# A minibinder against a flavodoxin-like domain

The target was a flavodoxin-like domain-containing protein from *Pediococcus pentosaceus*, and the starting design was an 86-residue minibinder.

Target: MEIAYFTHAEDGNTEILTRKIAGQLNLPTNRIMPKKPYPISYEALVERAKDEHEHSIFPEASINHEISDDVLILGTPIWFGELPNVVKRFLKEQLVAPRVIYPFAPVKVVDWETVSTN

Starting design: SEARRREQDRVARVIARAMAEHEREQGVDIPADFKVDVYFDPETNYQFPFPALSRSPSARYIRKAFGGALGPLRRIPLEELGIPPQ

Co-folded model of the target and the binder:
């Protein structure tokens, strides 16, 4: 069993939660890395995430090592009330082994959802 | 099996505790209990045993993101998670 997580920013809330869970369960972590990094600017990040959502763009991601366990814990932000499209693609096309997924998401999911573009 | 259910419950409680602690640190008023359920999404062939703070905004978004069908739920008091009441 391991924790895979996607975060658009290092030391963000998803990573903080991942470290807490990994420490309590004594589990390794595996960061889901978009092949094209998301921009650092909040406004540019929202703009790219909106573009992906509206145009059905599903970016590819990579992981540090193959996920072969039957059980996966998955950490992810929530964008526009859904999984980020990079996470959706990861789950559908890049995972083979897991049959049980324990999801978690940070509280900033709510703050992110309420901060819409004009 | 019973052993699988106990392990799923243990993992779900750890995740629920971490989420509840984080939400409290962010100033969110968390409920006195929360619910753990198991959901299987037939389109993705995954099971989603996910912890839910039944009134938490994060829990609503997680549930929406992974599918909205309600499964069997357990109420787990904050005291069982080692989180003092507010």
């Amino acid at each position: 069993m391991e924790i895979a997580y996607f975060t658009h920013a290092e030391d963000g809330n998803t990573e903080i939660l991942t470290r807490k869970i990994a420490g309590q369960l004594n589990l390794p972590t595996n960061r889901i890395m978009p092949k094209k990094p998301y921009p650092i600017s909040y406004e540019a990040l929202v703009e790219r995430a909106k573009d992906e959502h509206e145009h059905s763009i599903f970016p590819e991601a990579s992981i540090n090592h193959e996920i072969s366990d039957d059980v996966l814990i998955l950490g992810t932000p929530i964008w526009f009330g859904e999984l980020p499209n990079v996470v959706k693609r990861f789950l559908k096309e890049q995972l083979v082994a897991p049959r049980v997924i324990y999801p978690f998401a940070p509280v900033k999911v709510v703050d992110w959802e309420t901060v819409s573009t004009n | 099996s019973e052993a699988r259910r106990r392990e799923q419950d243990r993992v779900a409680r750890v995740i629920a505790r971490a989420m509840a602690e984080h939400e409290r640190e962010q100033g969110v008023d968390i409920p006195a209990d929360f619910k753990v359920d198991v959901y299987f999404d037939p389109e993705t062939n995954y099971q989603f045993p996910f912890p839910a703070l039944s009134r938490s905004p994060s829990a609503r978004y997680i549930r929406k993101a992974f599918g909205g069908a309600l499964g069997p739920l357990r109420r787990i008091p904050l005291e069982e998670l080692g989180i003092p009441p507010q």

The binder met the target with three elements. Helix 1 laid Val11, Ile15 and Met19 on a hydrophobic surface that included target Ile21, Ile73, Tyr102 and Phe104. Strand 2 ran alongside the target, with Gln47 making backbone hydrogen bonds to target Arg99 and Ile101. Helix 2 set Ile62 and Phe66 against target Pro103 and its surroundings.

All structures and binding changes here were computed, not measured in the lab. Each mutant was built from, and compared with, the best design so far, called the working design.

## Helix 1 and the hydrophobic surfaces

V11M was predicted to weaken binding. In helix 1, Val11 had packed against target Met1, Ile73 and Tyr102. Methionine reached target Leu25 but lost Ile73, suggesting that a long, flexible side chain fitted this spot less well than a compact one.

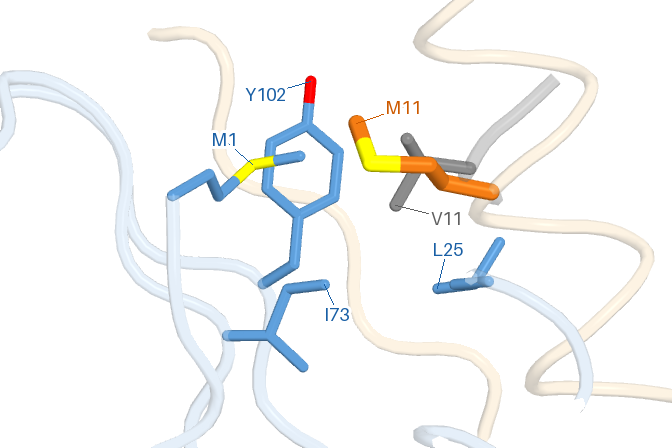
V11M with target Met1, Leu25, Ile73 and Tyr102; in the close-ups, old side chains are gray, new ones orange and target residues blue. Only one of the repeated predictions is pictured each time, with dashes for its possible hydrogen bonds; the text counts only contacts that most of the models share.

The mutant combining M19R, Y46W and K64R scored below the working design. Arg19 exchanged methionine's packing on target Phe104 for a hydrogen bond to the Ala105 backbone. Trp46, in strand 2, kept target Ile101 but traded Pro98 for Leu91, while Arg64 in helix 2 gained a hydrogen bond to target Asn118. The new polar contacts may not have repaid the lost packing, though no single substitution could be blamed.

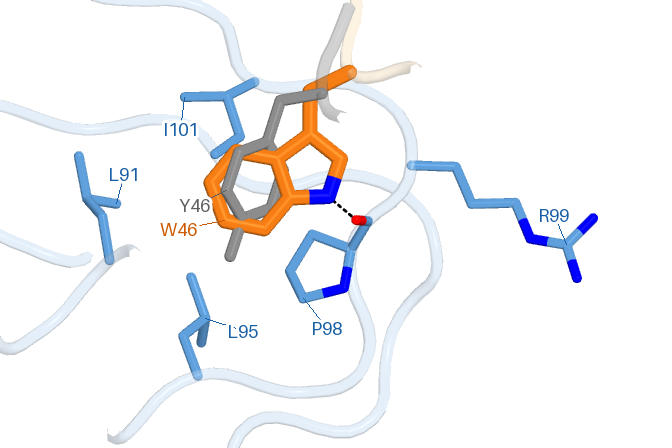
Y46W with target Leu91, Leu95, Pro98, Arg99 and Ile101.

With V11L, the modelled interface deteriorated. Like methionine, leucine touched target Leu25 instead of Ile73. Binder Tyr46 also lost target Ile101, although binder Ser58 and Tyr61 gained hydrogen bonds. Both replacements were hydrophobic, so valine's advantage probably lay in its short, beta-branched shape.

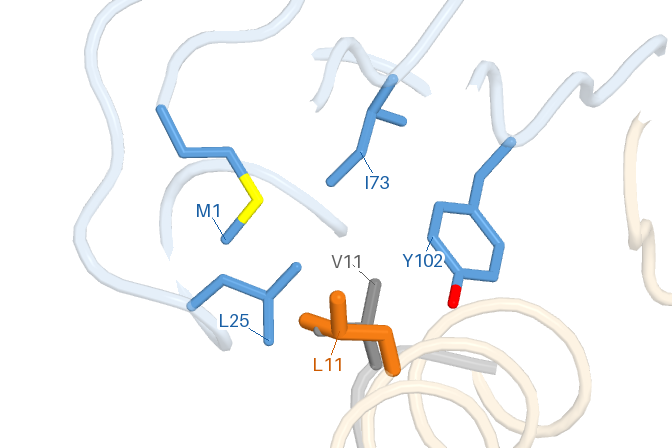
V11L with target Met1, Leu25, Ile73 and Tyr102.

E23M left predicted binding about the same. Farther along helix 1, methionine packed on target Val107 just as glutamate had, and binder Tyr61 picked up target Asp111. The contact at position 23 apparently needed only the carbon chain that both residues offer.

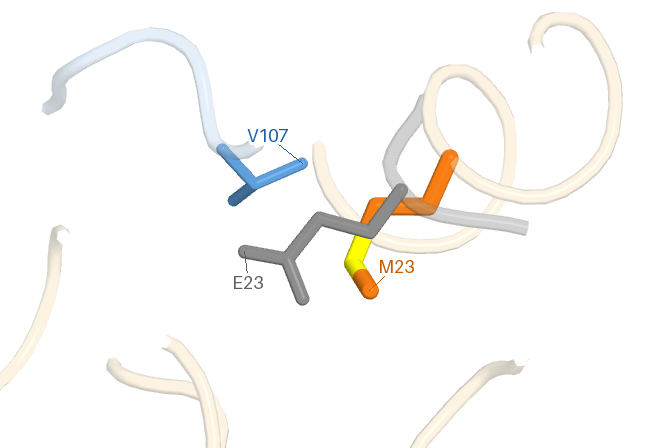
E23M with target Val107.

## Strand 2 and the flank of helix 1

Q47E with P57W scored level with the working design. Glu47 preserved the backbone hydrogen bonds to target Arg99 and Ile101 and the packing on Val100, as might be expected of a residue so similar in shape to glutamine. Position 57, in helix 2, made no lasting target contact as either proline or tryptophan.

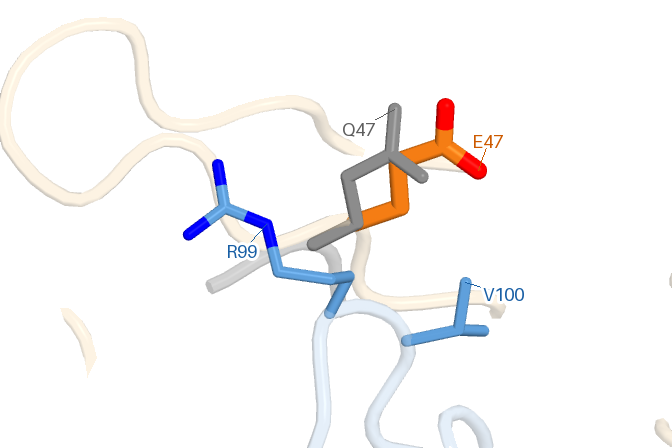
Q47E with target Arg99 and Val100.

The calculation neither favored nor disfavored R17L. Binder Arg17 had only grazed target Gln24, and leucine found no stable partner, so its hydrophobic surface seemingly went unused. New contacts elsewhere, including those of binder Ala69 and Leu70 with target Lys92, brought no net gain.

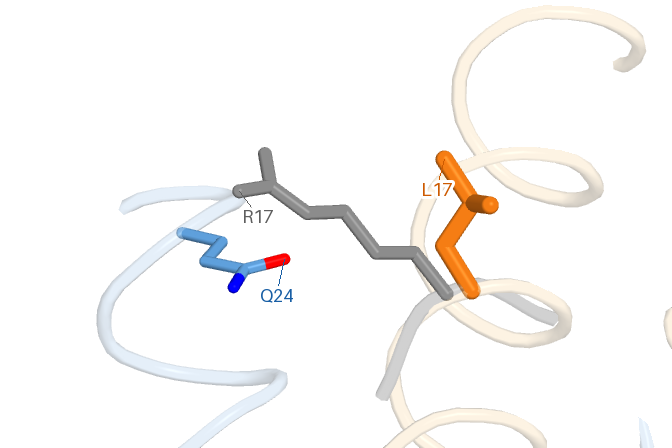
R17L with target Gln24.

E21D together with Y46F was predicted to diminish binding. Binder residue 21 only brushed target Lys20, before and after. Phe46, lacking tyrosine's hydroxyl, kept target Ile101 but lost Pro98, and binder Ile62 came off target Pro103. Poorer packing was a plausible cause, although the two substitutions were not separated.

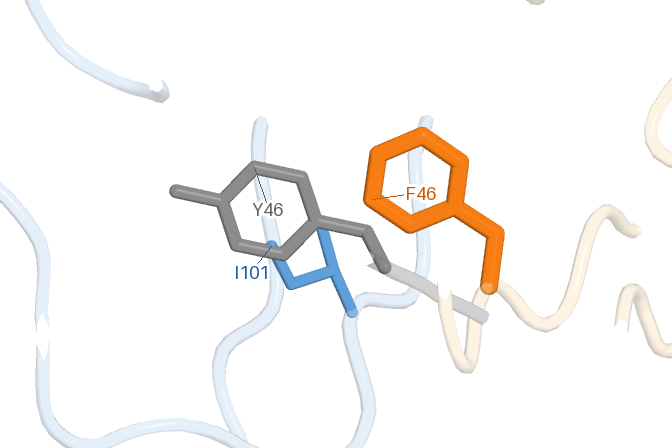
Y46F with target Ile101, the old binder laid onto the new pose.

The double mutant Q47L and F48L was disfavored by the calculation. Leu47 touched target Tyr102 but no longer made the backbone hydrogen bonds to Arg99 and Ile101, and Leu48 lost phenylalanine's hold on target Ile101. Since leucine can form those same backbone bonds, their loss suggested that the strand had slipped out of position.

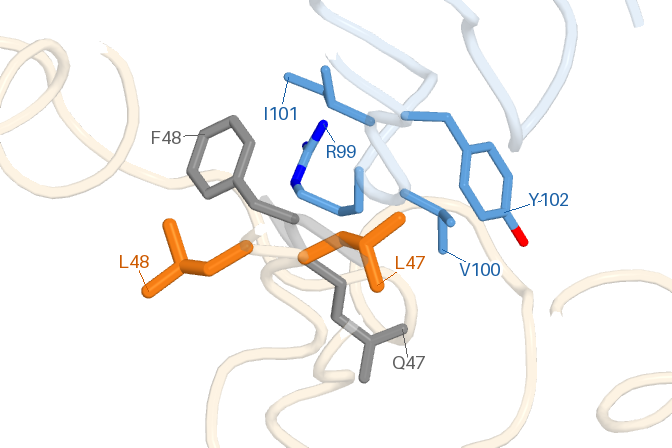
Q47L and F48L with target Arg99, Val100, Ile101 and Tyr102.

V28T with F48Y made no appreciable difference to the modelled interface's score. Binder loop residue 28 had no persistent target contact in either form. Tyr48 still packed on target Ile101, consistent with an aromatic ring suiting this position with or without a hydroxyl.

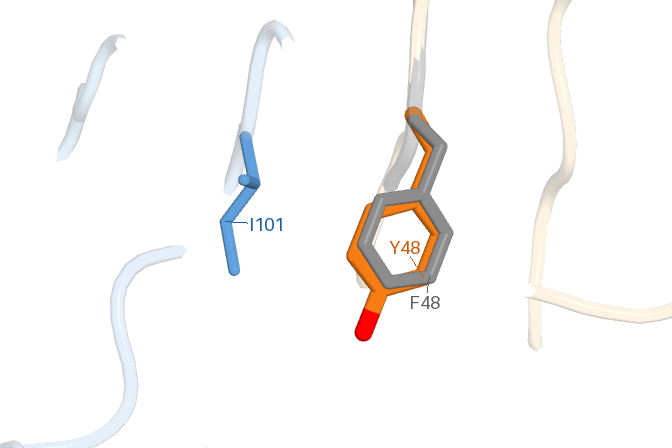
F48Y with target Ile101.

## The far end of helix 1 and the face of helix 2

M19E with E25D scored far below the working design. Binder Met19 had packed on target Phe104, and binder Glu25 had formed a salt bridge with target Lys20. The mutant could not be placed reliably, so its contacts were unknown. A carboxylate beside a hydrophobic ring would be costly to strip of water, and the shorter aspartate might not reach the lysine, but both explanations remained inferences.

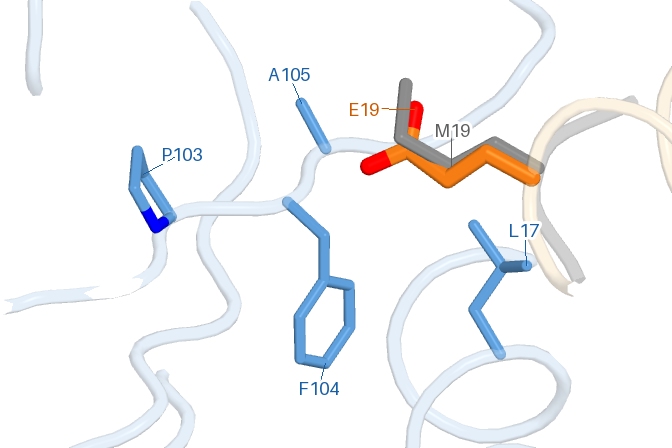
M19E with target Leu17, Pro103, Phe104 and Ala105.

Predicted binding was essentially unchanged by H22Q, K64E and A65I together. Gln22 kept histidine's packing on target Asn13 and Leu17 and hydrogen-bonded to the Asn13 backbone, apparently filling the same polar role. In helix 2, Glu64 stayed clear of the target, while the larger Ile65 touched target Ile78 and Gly81 instead of Glu82 and Leu83.

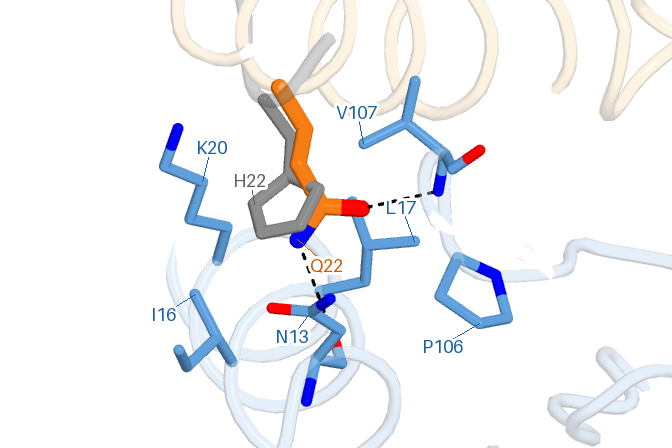
H22Q with target Asn13, Ile16, Leu17, Lys20, Pro106 and Val107.

The modelled interface deteriorated with E7M, Y61E and K64A. Met7 in helix 1 packed on target Met1, but Glu61 gave up tyrosine's packing on target Ile78 and Gly81, and Ala64 merely skimmed the surface. The binder shifted, parting its Pro49 from target Tyr102 and its Ile62 from target Pro103. Losing these central contacts probably outweighed the gain at the edge.

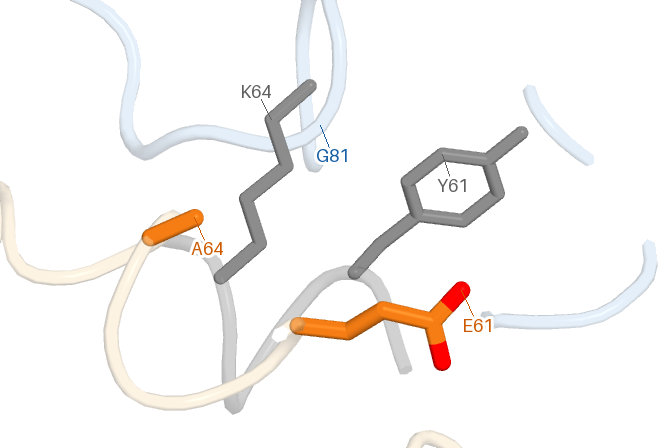
Y61E and K64A with target Gly81, the old binder laid onto the new pose.

## The rim and the paired strands

R17E was predicted to strengthen binding, and the mutant became the working design. Glutamate lost even arginine's faint touch with target Gln24, so direct contacts did not explain the gain. Because leucine here had changed little, adding negative charge may have mattered more than removing arginine.

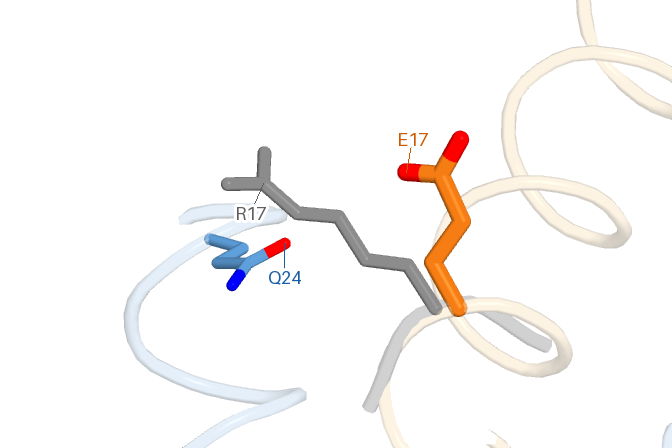
R17E with target Gln24.

P49H with Y61H scored above the working design, and both were carried forward alongside R17E. His49 retained the packing on target Val100 and Tyr102 and added a backbone hydrogen bond to Ile101. Proline has no backbone NH to donate, so replacing it plausibly extended the strand pairing. His61 made only glancing contacts, where tyrosine had packed on target Ile78, Gly81 and Val107. The new bond was an attractive explanation, but neither substitution was tested alone.

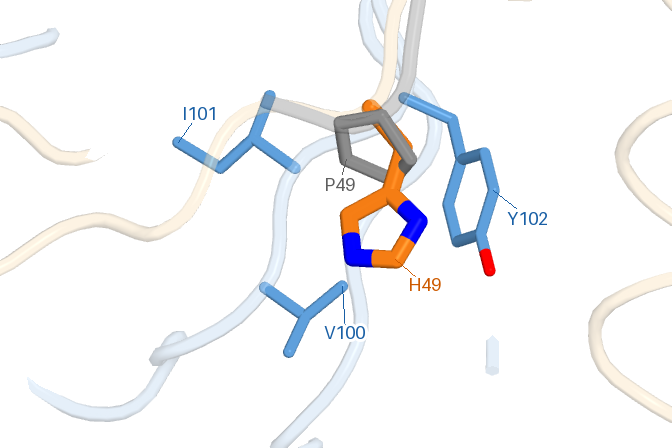
P49H with target Val100, Ile101 and Tyr102.

V14T, F50I and S58N together were predicted to weaken binding. Thr14 still met target Gln24 and Leu25, though with a hydroxyl in place of a methyl, and Ile50 still met target Pro103, though without a ring. In helix 2, Asn58 touched target Val107 but lost the hydrogen bonds that serine had by then formed to the backbone of target Pro106 and Val107. Any of these could have contributed.

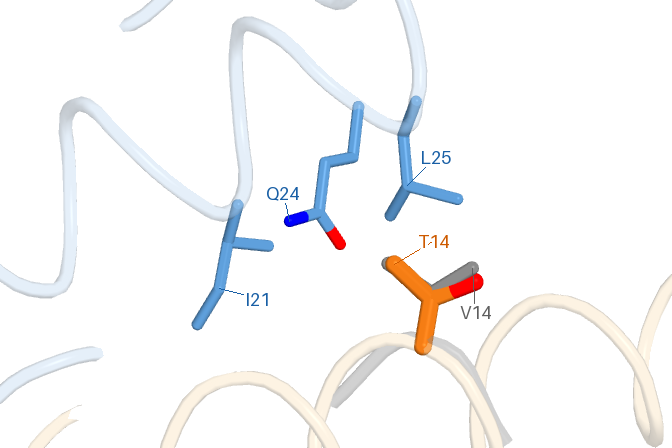
V14T with target Ile21, Gln24 and Leu25.

The calculation strongly disfavored T44S with P51Y. Binder loop residue 44 lost only a light touch with target Lys92. In strand 2, Pro51 had packed on target Tyr102, whereas the bulkier tyrosine made no steady contact. Helix 2 also lost contacts with target Leu83, Leu91 and Lys92, suggesting a disturbance well beyond the substituted sites.

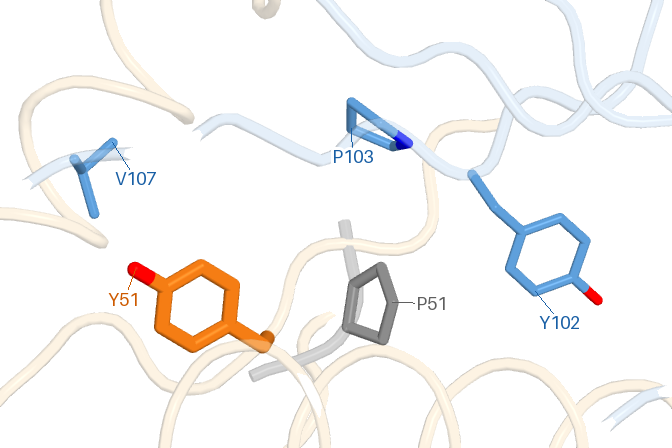
P51Y with target Tyr102, Pro103 and Val107.

## The two helices against the target

A18Y, F40Y and F66M together were predicted to boost binding, and all were kept. In helix 1, Ala18 had reached only target Ile21, while tyrosine also covered Lys20 and Gln24, whose carbon chains can support a ring. Position 40, in strand 1, remained away from the target. Met66 in helix 2 preserved phenylalanine's contacts with target Leu83, Leu91 and Pro103. The broader packing of Tyr18 was the most visible gain, but its share was not isolated.

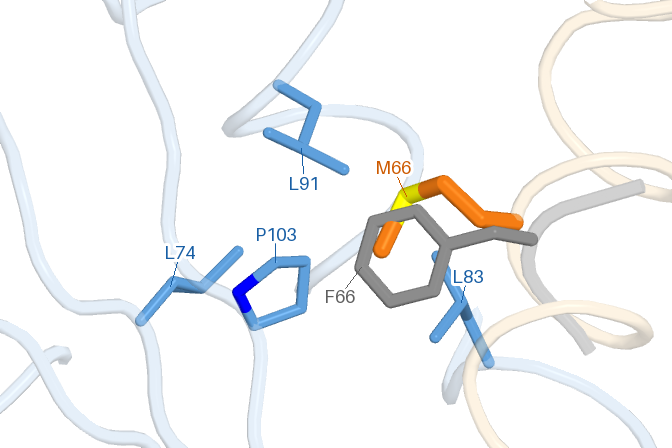
F66M with target Leu74, Leu83, Leu91 and Pro103.

## What the target wants from a binder

That mutant was the best overall. Carrying R17E, A18Y, F40Y, P49H, Y61H and F66M, it scored far above the starting design and had a confidently predicted interface.

Final design: SEARRREQDRVARVIAEYMAEHEREQGVDIPADFKVDVYYDPETNYQFHFPALSRSPSARHIRKAMGGALGPLRRIPLEELGIPPQ

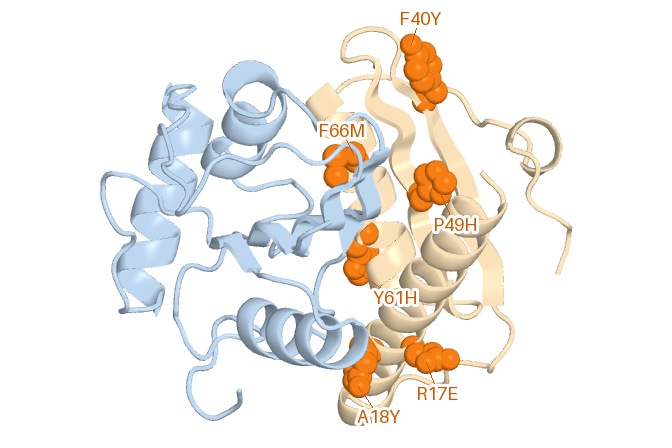
The whole final complex, with the target pale blue, the binder pale orange and side chains that differ from the start as orange spheres.

On binder helix 1, the predictions favored a hydrophobic face against target Ile21, Leu25, Ile73, Tyr102 and Phe104: compact valine at 11, with Val14, Ile15 and Met19 beside it. The best design bordered this face with a broad ring at 18, glutamates at 21 and 25 for target Lys20, and a favored but noncontacting glutamate at 17.

On strand 2, they favored backbone pairing with target Arg99 and Ile101 through binder positions 47 and 49, the latter able to donate a hydrogen bond. Aromatic residues at 46, 48 and 50 and proline at 51 supplied the packing. On helix 2, Ile62 and either methionine or phenylalanine at 66 covered the patch around target Pro103.

The predictions argued directly against longer side chains at 11. Less certainly, because the substitutions came in groups, they argued against charge at 19, shortening Glu25, leucines at 47 and 48, replacing Tyr46, and a bulky ring at 51.